The starting design is a 68-residue minibinder that meets its target, a bacterial N-acetyltransferase, mainly through its second strand.

Target, possibly one domain of the full protein: MNWNSNGKTIQRETDRGTVTVRTKCPPGFFGNLKLEEGLGSFAHYSSIIKNVGAFETIANKKHGIVTLSLKEPDEIVGYCVGWYPGTDERWSSLGELMYEIAAIEVSRNYRGANLAGLMLGSMLDDDFFEDKIAYMVGFSWHWDLEGAGLTASQYRNKMMALYSRFGFREVYTNEPNVALRVENLMMIRVGSRVAPEDQKRFRYLRFGIKSPK

Starting binder: RLYSFYFTVRVFDAEGRFLRTEYPLFRVFLDDSESVRDYEQEKRELLEEEARANGERIEIRVRIYDNG

This is the structural model for those sequences.
């Protein structure tokens, strides 16, 4: 009935205490929360999320998902967010079949506790995704390479390892942004209820071609 | 509101010879039209700075989509 009503709460011990992962945070959940200082935009890093207000916007989208890692009393130390592709993106042409895992970020201060894996795994543990081709696109100009202490290639490999744990596999596409850099990537997870004909529509779409039928 | 900034960057060497076109996409949640203009300018300056560091010149066009 209510989209957010089956949200899950899971705890993880970290070097900085107990962190709570909450999936499907509802509208109105974010008013007293703040981003922990290790999240956000840095000089050569462009986060899609600059302030807490973005989470309210996402939670109000049709089937928008906000998964947070929370440290008492009010700090957001990580997030994993998803939504349907925008009408400006090729992936929207299949309607609500394609669903983007649009960003995962963990505070520089809370890395090493596998919070990204906990958030992604908890978010995907939902029957909703069995009807979807879930996808991610990684563009190196959005990555916090300085904070991670990694080259772009190393960061790409870390992202691939993370998503592969949850049934994602890399796919080729000629989409201009993915194709722009060798380290850029697209990964997909095909839900168990996605029909073969819809999988075929996606196979053509990754080359920018409509399926003949 | 989620905005998609589609940059088209034509890149030239120091002698003015065309080298390549790049299509970086930046997505960001912003609250108002002033923030959109500021973000565009910030990214233009970043792209120009990177070009200068490489000894290259660039021409930039941008399309901005408001995705809600």
């Amino acid at each position: 009935m209510n989209w957010n009503s089956n949200g899950k709460t899971i705890q993880r011990e970290t070097d900085r205490g107990t962190v709570t992962v909450r999936t499907k945070c509802p509208p109105g959940f974010f008013g007293n929360l703040k981003l922990e200082e290790g999240l956000g935009s840095f000089a050569h890093y462009s986060s899609i999320i600059k302030n807490v207000g973005a989470f309210e916007t996402i939670a109000n989208k049709k089937h928008g998902i906000v998964t947070l890692s929370l440290k008492e009393p009010d700090e957001i130390v990580g997030y994993c967010v998803g939504w349907y592709p925008g009408t400006d993106e090729r992936w929207s042409s299949l309607g609500e079949l394609m669903y983007e895992i649009a960003a995962i970020e963990v505070s520089r201060n809370y890395r090493g506790a596998n919070l990204a894996g906990l958030m992604l795994g908890s978010m995907l543990d939902d029957d909703f995704f069995e009807d979807k081709i879930a996808y991610m696109v990684g563009f190196s100009w959005h990555w916090d390479l300085e904070g991670a202490g990694l080259t772009a290639s190393q960061y790409r490999n870390k992202m691939m390892a993370l998503y592969s744990r949850f049934g994602f596999r890399e796919v080729y596409t000629n989409e201009p942004n993915v194709a722009l850099r060798v380290e850029n990537l697209m990964m997909i997870r095909v839900g168990s209820r996605v029909a073969p004909e819809d999988q075929k529509r996606f196979r053509y779409l990754r080359f920018g071609i409509k399926s003949p039928k | 509101r989620l905005y998609s900034f589609y940059f088209t960057v034509r890149v030239f060497d120091a002698e003015g010879r065309f080298l390549r076109t790049e299509y970086p996409l930046f997505r960001v949640f912003l609250d108002d039209s002033e923030s959109v203009r500021d973000y565009e300018q910030e990214k233009r300056e970043l792209l120009e700075e990177e070009a200068r560091a490489n000894g290259e010149r660039i021409e930039i066009r941008v399309r901005i989509y408001d995705n809600g």

The structures here are computed, and every statement about binding rests on calculation rather than experiment.

The binder's second strand runs from Glu22, against target Leu180, past target Trp141 and His142, to Phe29, which lies among hydrophobic residues around target Ile48. Along the way, binder Arg27 pairs with target Glu89 and Glu100. The first and third strands meet the loop carrying target Asp88, and the binder's C-terminus reaches target Lys61. Each mutant is made from the best design so far, the incumbent, and compared with it.

## Mutant 1: Y6R

Binder Tyr6, on the first strand, rests against target Asp88 and hydrogen-bonds to its side chain and backbone. Grafting Y6R onto the starting design improves its predicted grip, and the mutant becomes the incumbent.

Arginine keeps the packing and the backbone hydrogen bond while adding a salt bridge to Asp88. Binder Asn67 gains a hydrogen bond to the backbone of target Thr87, though some second-strand contacts with target Trp141 and His142 lapse. Placing a positive charge against this acidic loop probably outweighs those losses.

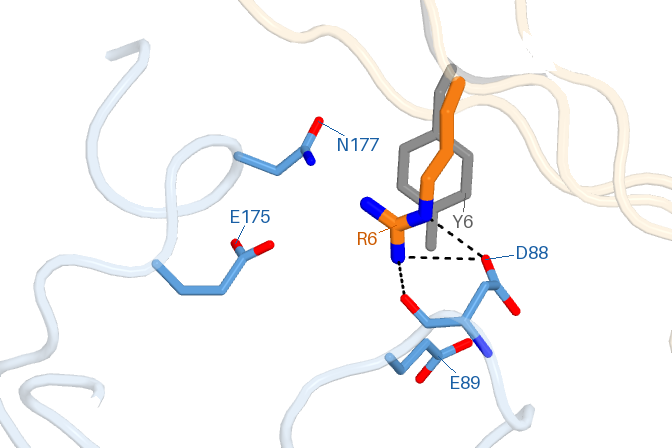
Y6R, with the old side chain in gray, the new one in orange, and target Asp88, Glu89, Glu175 and Asn177 in blue. These views use one predicted model apiece and draw its polar contacts as dashes; some don't hold up in repeat predictions, and the text doesn't count them.

## Mutant 2: Y65F

Binder Tyr65, on the third strand, also leans on target Asp88. The Y65F mutant is predicted to bind about as well as the incumbent, which stays. Phenylalanine makes the same contact, suggesting that the tyrosine hydroxyl contributes little.

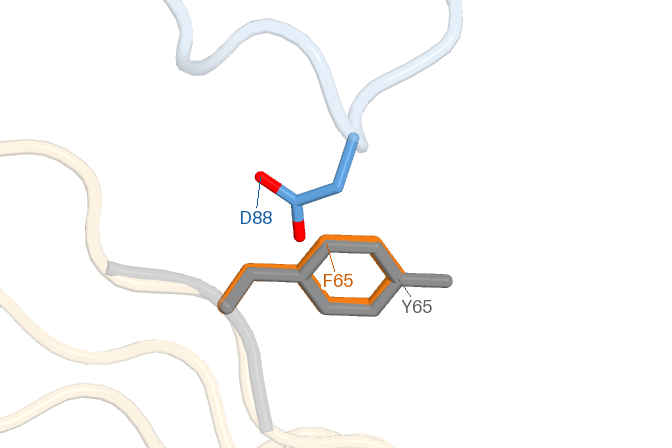
Y65F beside target Asp88.

## Mutant 3: E22A/Y65L

Binder Glu22 lies against target Leu180, and binder Tyr65 against target Asp88. The model says E22A/Y65L weakens the interface, so the pair is dropped.

Both smaller residues still touch their partners. Binder Phe26 regains target His142, while binder Asn67 loses its bond to target Thr87. Reduced contact area may be the cost, but the effects of the two replacements cannot be separated.

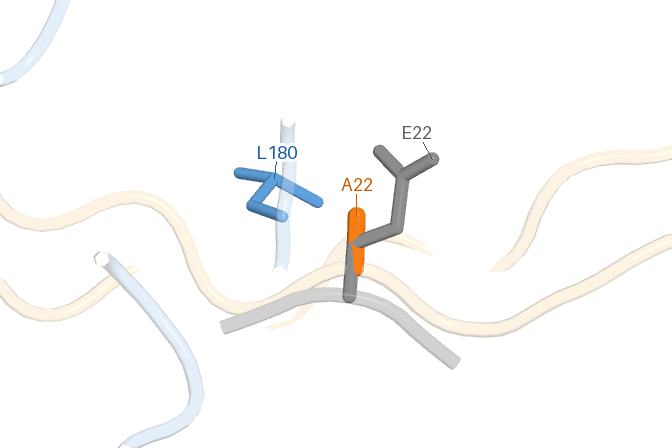
E22A beside target Leu180.

## Mutant 4: G68F

Gly68 ends the binder, and its backbone hydrogen-bonds to target Lys61. Grafting G68F onto the incumbent loosens its modelled grip.

The new ring reaches target Thr57, Ile58, Lys61 and Trp83, and binder Tyr39 gains a hydrogen bond to target Ser46. However, the terminal hydrogen bond disappears, as do those from binder Asn67 to target Lys61 and Thr87. Accommodating the ring seems to disturb a polar anchor worth more than the added packing.

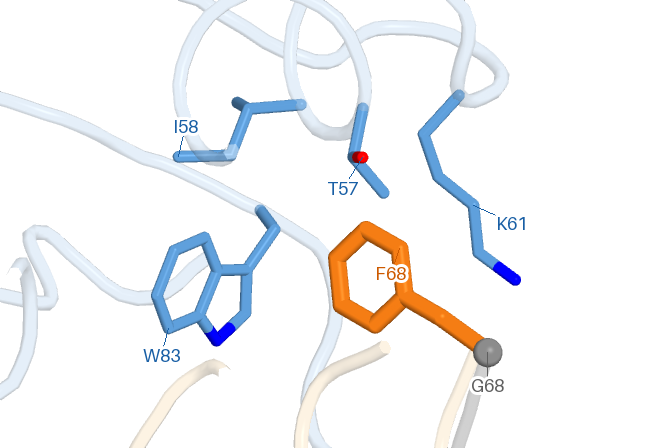
G68F with target Thr57, Ile58, Lys61 and Trp83.

## Mutant 5: R27N

Binder Arg27, on the second strand, lies along target Ile48 and forms salt bridges with target Glu89 and Glu100. The R27N mutant is expected to bind far less avidly than the incumbent. No reliable bound structure emerges. Asparagine is polar but short and neutral, so it presumably cannot satisfy the glutamates.

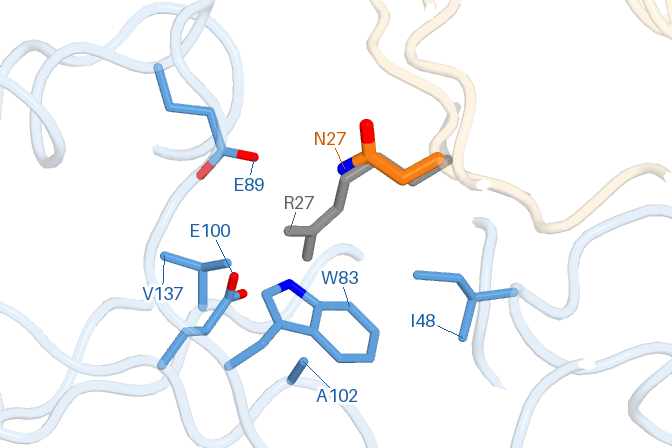
R27N overlaid on the incumbent's pose, with target Ile48, Glu89 and Glu100.

## Mutant 6: R27A

This replacement trims the same arginine, the partner of target Ile48, Glu89 and Glu100, to a methyl group. The model says R27A greatly weakens the interface, and it cannot place the binder with confidence. Alanine is unlikely to clash, which points to the loss of arginine's own interactions as the cause.

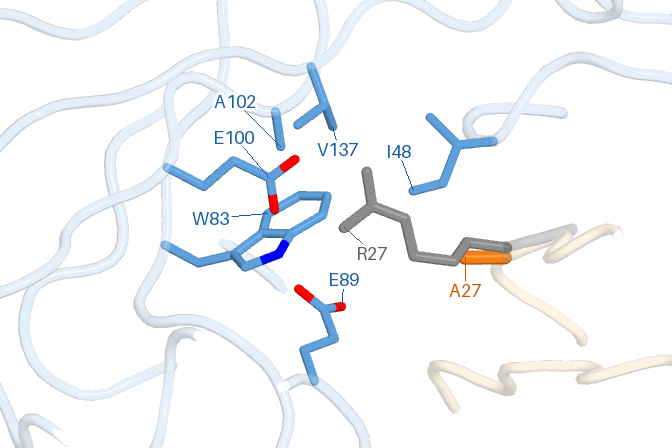
R27A set on the incumbent's pose, near target Ile48, Trp83, Glu89 and Glu100.

## Mutant 7: V28L

Binder Val28 sits against target Lys50. Grafting V28L onto the incumbent sharply loosens its predicted grip, leaving no dependable pose.

There are no new contacts to explain so large an effect. Valine's β-branched shape favors strands, and the longer leucine might either unsettle this strand or crowd the target loop.

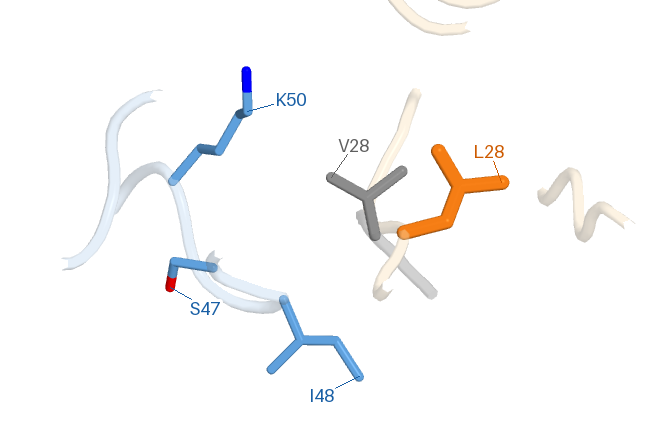
V28L overlaid on the incumbent's pose, with target Ser47, Ile48 and Lys50.

## Mutant 8: R6Q

Binder Arg6 holds target Asp88 through packing, a backbone hydrogen bond and a salt bridge. The R6Q mutant is predicted to bind much less avidly than the incumbent.

Glutamine abandons Asp88 and hydrogen-bonds to target Asn177 instead. Binder Tyr23 loses its backbone bond to that asparagine and binder Asn67 releases target Thr87, although binder Pro24 now touches target Leu180. The neutral amide appears to give up the acidic loop while disturbing the second strand's hydrogen bonding.

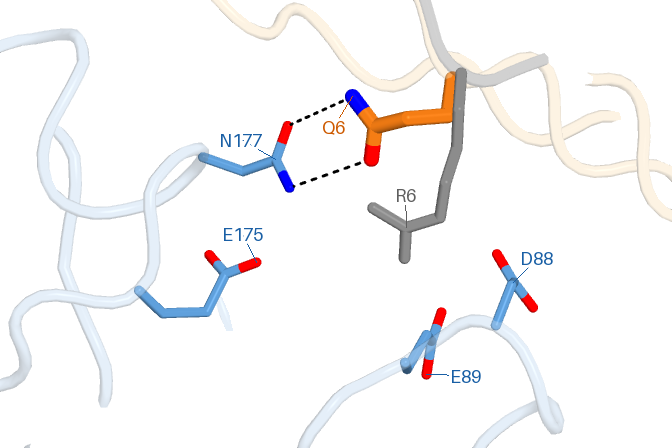
R6Q among target Asp88, Glu89, Glu175 and Asn177.

## Mutant 9: R27H

Histidine takes the place of binder Arg27, which spans target Ile48, Glu89 and Glu100. The model says R27H severely weakens the interface, and the binder's position becomes uncertain. Histidine is shorter than arginine and mostly uncharged at neutral pH, probably making it a poor partner for these carboxylates.

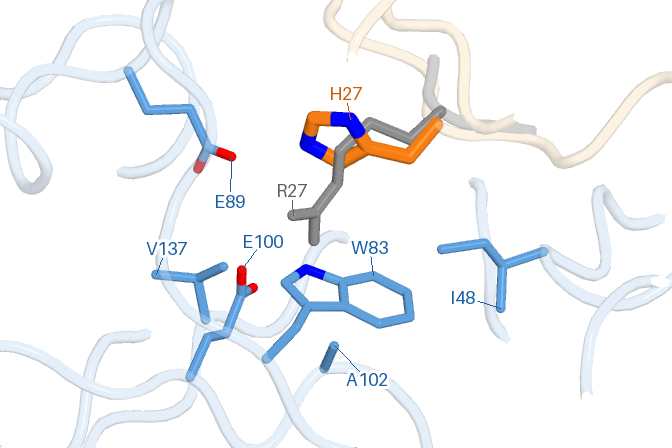
R27H with target Ile48, Trp83, Glu89 and Glu100.

## Mutant 10: F29V/K43Y

Binder Phe29 pairs its backbone with target Ile48 and nestles among target Ile48, Ile49, Ala54, Thr57, Ile58 and Trp83. Binder Lys43, on the helix, only grazes target Ser46. Grafting F29V/K43Y onto the incumbent greatly loosens its computed grip.

The binder adopts a different pose, with Val29 on target Val182 and Tyr43 on target Phe207 and Ile209. Losing the well-enclosed aromatic ring is a plausible cause, but neither replacement is tested alone.

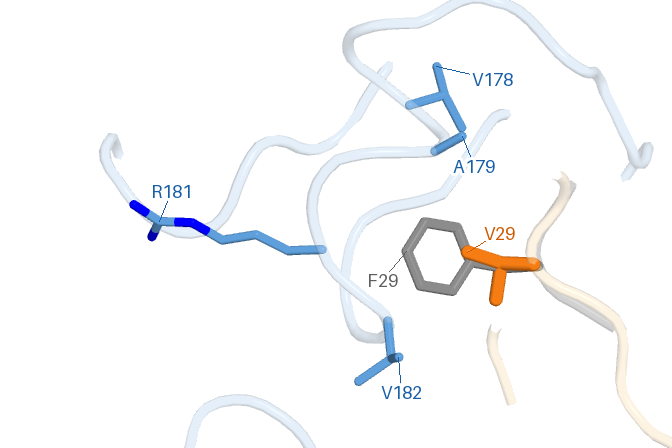
F29V, with the incumbent overlaid on the mutant's pose, beside target Val178, Ala179, Arg181 and Val182.

## Mutant 11: L2F/Y39S

Binder Leu2 contacts target Ile48 and Trp83, while binder Tyr39, on the helix, rests on target Lys50. The L2F/Y39S mutant is predicted to bind far less avidly than the incumbent.

No trustworthy pose is found. Phenylalanine could overcrowd the patch shared with binder Phe29, or serine could remove useful support at Lys50, and this pair cannot distinguish the two.

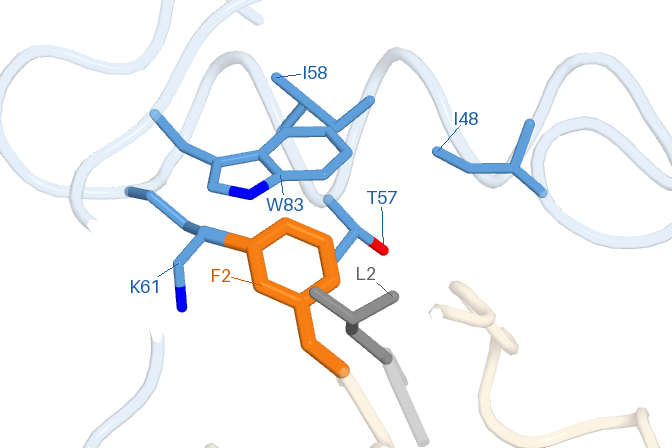
L2F with target Ile48, Thr57, Ile58, Lys61 and Trp83.

## Mutant 12: R27Y

Tyrosine replaces binder Arg27 at its site between target Ile48 and the glutamates Glu89 and Glu100. The model says R27Y weakens the interface by a wide margin.

The ring touches target Ile48 and His142, and binder Leu30 picks up target Lys50, but the salt bridges are gone. Binder Ser4 and Asn67 also lose their hydrogen bonds to target Asp88, and Asn67 its bond to Thr87. Packing apparently cannot substitute for charge here.

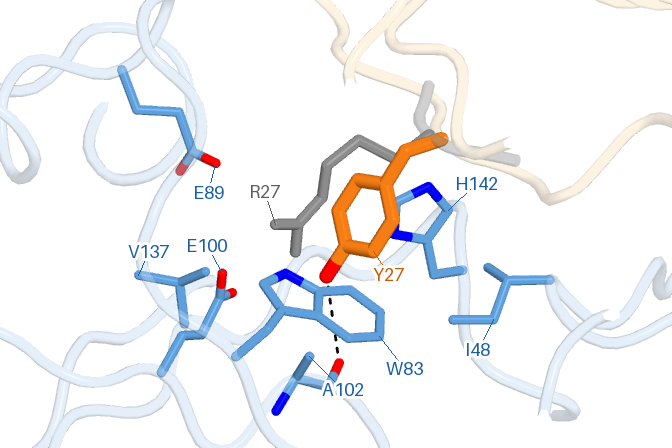
R27Y with target Ile48, Glu89, Glu100 and His142.

## Mutant 13: R27S

Serine puts a small hydroxyl where binder Arg27 meets target Ile48, Glu89 and Glu100. Grafting R27S onto the incumbent is predicted to loosen its grip drastically, and no convincing complex forms in the model. Serine can donate a hydrogen bond but, like asparagine, lacks the reach and charge this site seems to need.

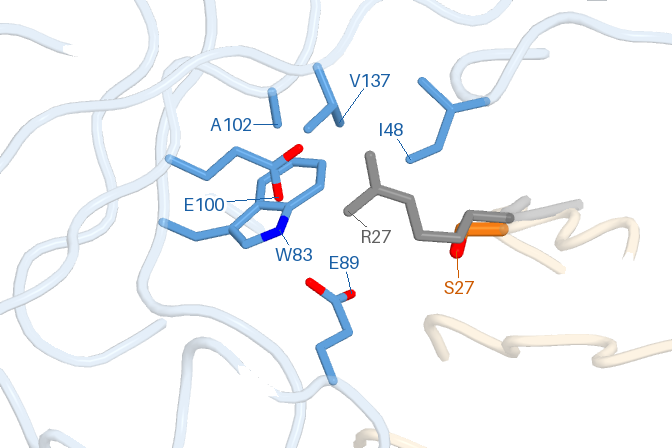
R27S placed on the incumbent's pose, with target Ile48, Glu89 and Glu100.

## Mutant 14: R6N

This replacement puts a short amide in place of binder Arg6, the salt-bridge partner of target Asp88. The R6N mutant is predicted to bind less avidly than the incumbent.

Asparagine hydrogen-bonds to Asp88 but gives up the salt bridge, packing and backbone bond, and binder Asn67 again releases target Thr87. Staying on Asp88 may be why it suffers less than glutamine. Tyrosine and both amides trail arginine, consistent with a preference for positive charge.

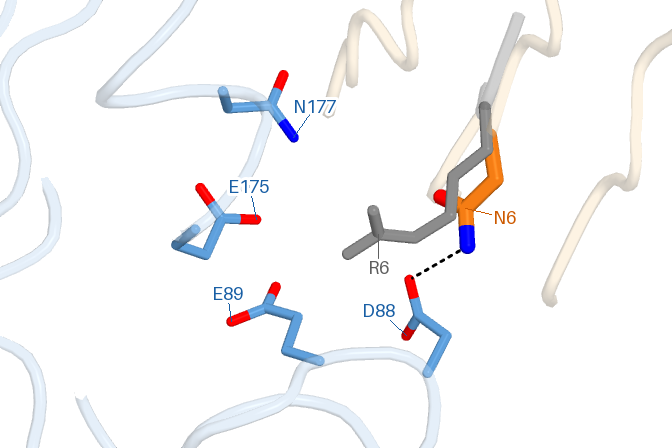
R6N among target Asp88, Glu89, Glu175 and Asn177.

## Mutant 15: R27L

Leucine offers a purely hydrophobic side chain where binder Arg27 touches target Ile48 and pairs with Glu89 and Glu100. The model says R27L weakens the interface greatly, with no credible pose. Leucine might suit Ile48, but it would leave the glutamates without a countercharge, a shortcoming shared by the other replacements here.

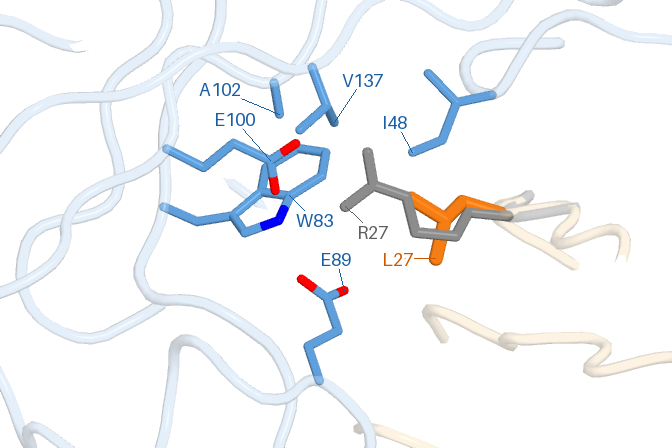
R27L superposed on the incumbent's pose, with target Ile48, Glu89 and Glu100.

## Mutant 16: L25R

In the incumbent, binder Leu25 engages the target through its backbone, hydrogen-bonding to Trp141 and Asn177. Grafting L25R onto it improves the predicted grip, and Y6R/L25R becomes the incumbent.

Arginine keeps those bonds, restores a backbone bond to target His142, lies against target Phe139 and forms a salt bridge with target Glu89. Binder Arg6 now reaches Glu89 too, while Arg27 lets go of it and keeps Glu100. Binder Pro24 and Phe26 regain target Trp141 and His142, respectively. The gain probably reflects fuller pairing of the acidic patch and a better-seated strand.

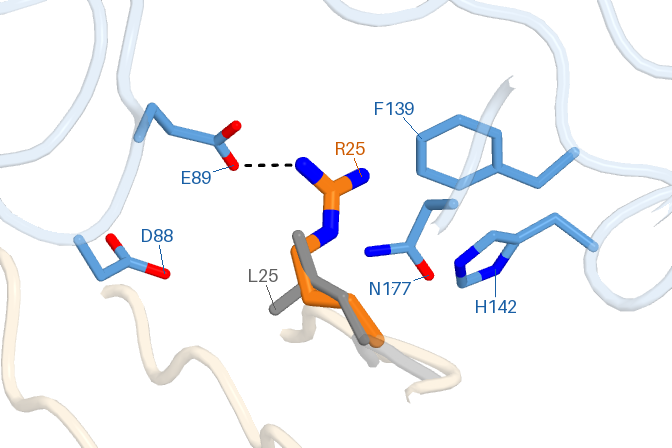
L25R with target Asp88, Glu89, Phe139, His142 and Asn177.

## Mutant 17: N54Q

Binder Asn54, on the helix, makes no lasting contact with the target. The N54Q mutant is expected to bind about as well as the incumbent and is not kept. Glutamine also stays clear of the target, as might be expected of a conservative change outside the interface.

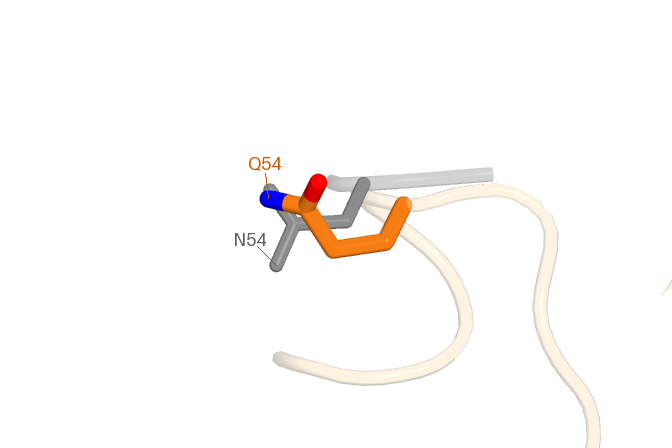
N54Q, with no target residue near enough to draw.

## Mutant 18: P24M/I58V

Binder Pro24 rests on target Trp141, while binder Ile58, on the third strand, has no persistent target contact. The model says P24M/I58V strengthens the interface, and both replacements are carried forward.

Methionine touches target Leu180 as well as Trp141, although binder Tyr23 loses its backbone bond to target Asn177. Binder Val58 remains outside the interface. A flexible hydrophobic side chain spanning these target residues is a plausible benefit, but an indirect contribution from I58V cannot be excluded.

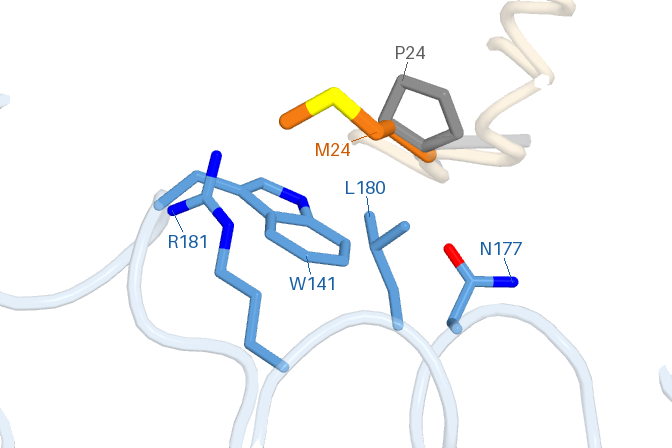
P24M with target Trp141, Asn177, Leu180 and Arg181.

## The overall best design

The best design carries Y6R/P24M/L25R/I58V. It is predicted to bind far better than the starting design, and its interface is modelled with confidence.

Final binder: RLYSFRFTVRVFDAEGRFLRTEYMRFRVFLDDSESVRDYEQEKRELLEEEARANGERVEIRVRIYDNG

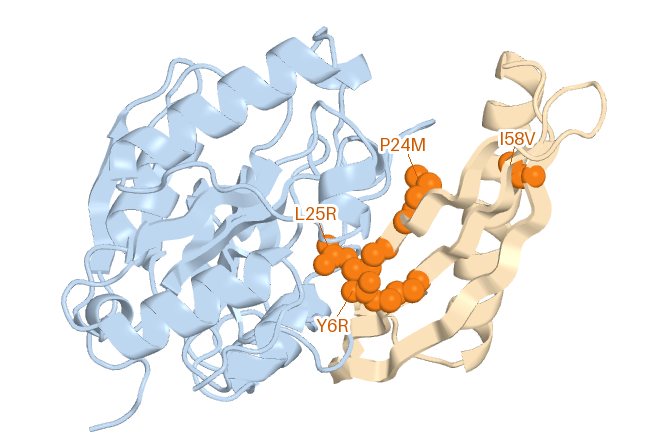
The final complex, with the target in pale blue, the binder in pale orange and the side chains that differ from the start as orange spheres.

## What this target wants

The predictions favor long, positively charged side chains facing the target's acidic patch: binder Arg6 at Asp88 and Glu89, Arg25 at Glu89, and Arg27 at Glu100. Position 27 tolerates none of the small, polar, aliphatic or aromatic alternatives tried, and neutral amides fare poorly at position 6.

Hydrophobic contacts flank these charges. The favored design keeps binder Leu2 and Phe29 around target Ile48 and Trp83, and places Met24 and Phe26 against target Trp141, though the evidence for positions 2, 24 and 29 comes only from paired replacements and position 26 is untested. Backbone hydrogen bonds from binder positions 25 and 29 appear to hold the second strand in place.

The predictions argue against lengthening binder Val28 to leucine or putting a bulky ring at Gly68, where extra packing comes at the expense of terminal hydrogen bonds. Conservative changes at binder positions 54 and 65 make little computed difference.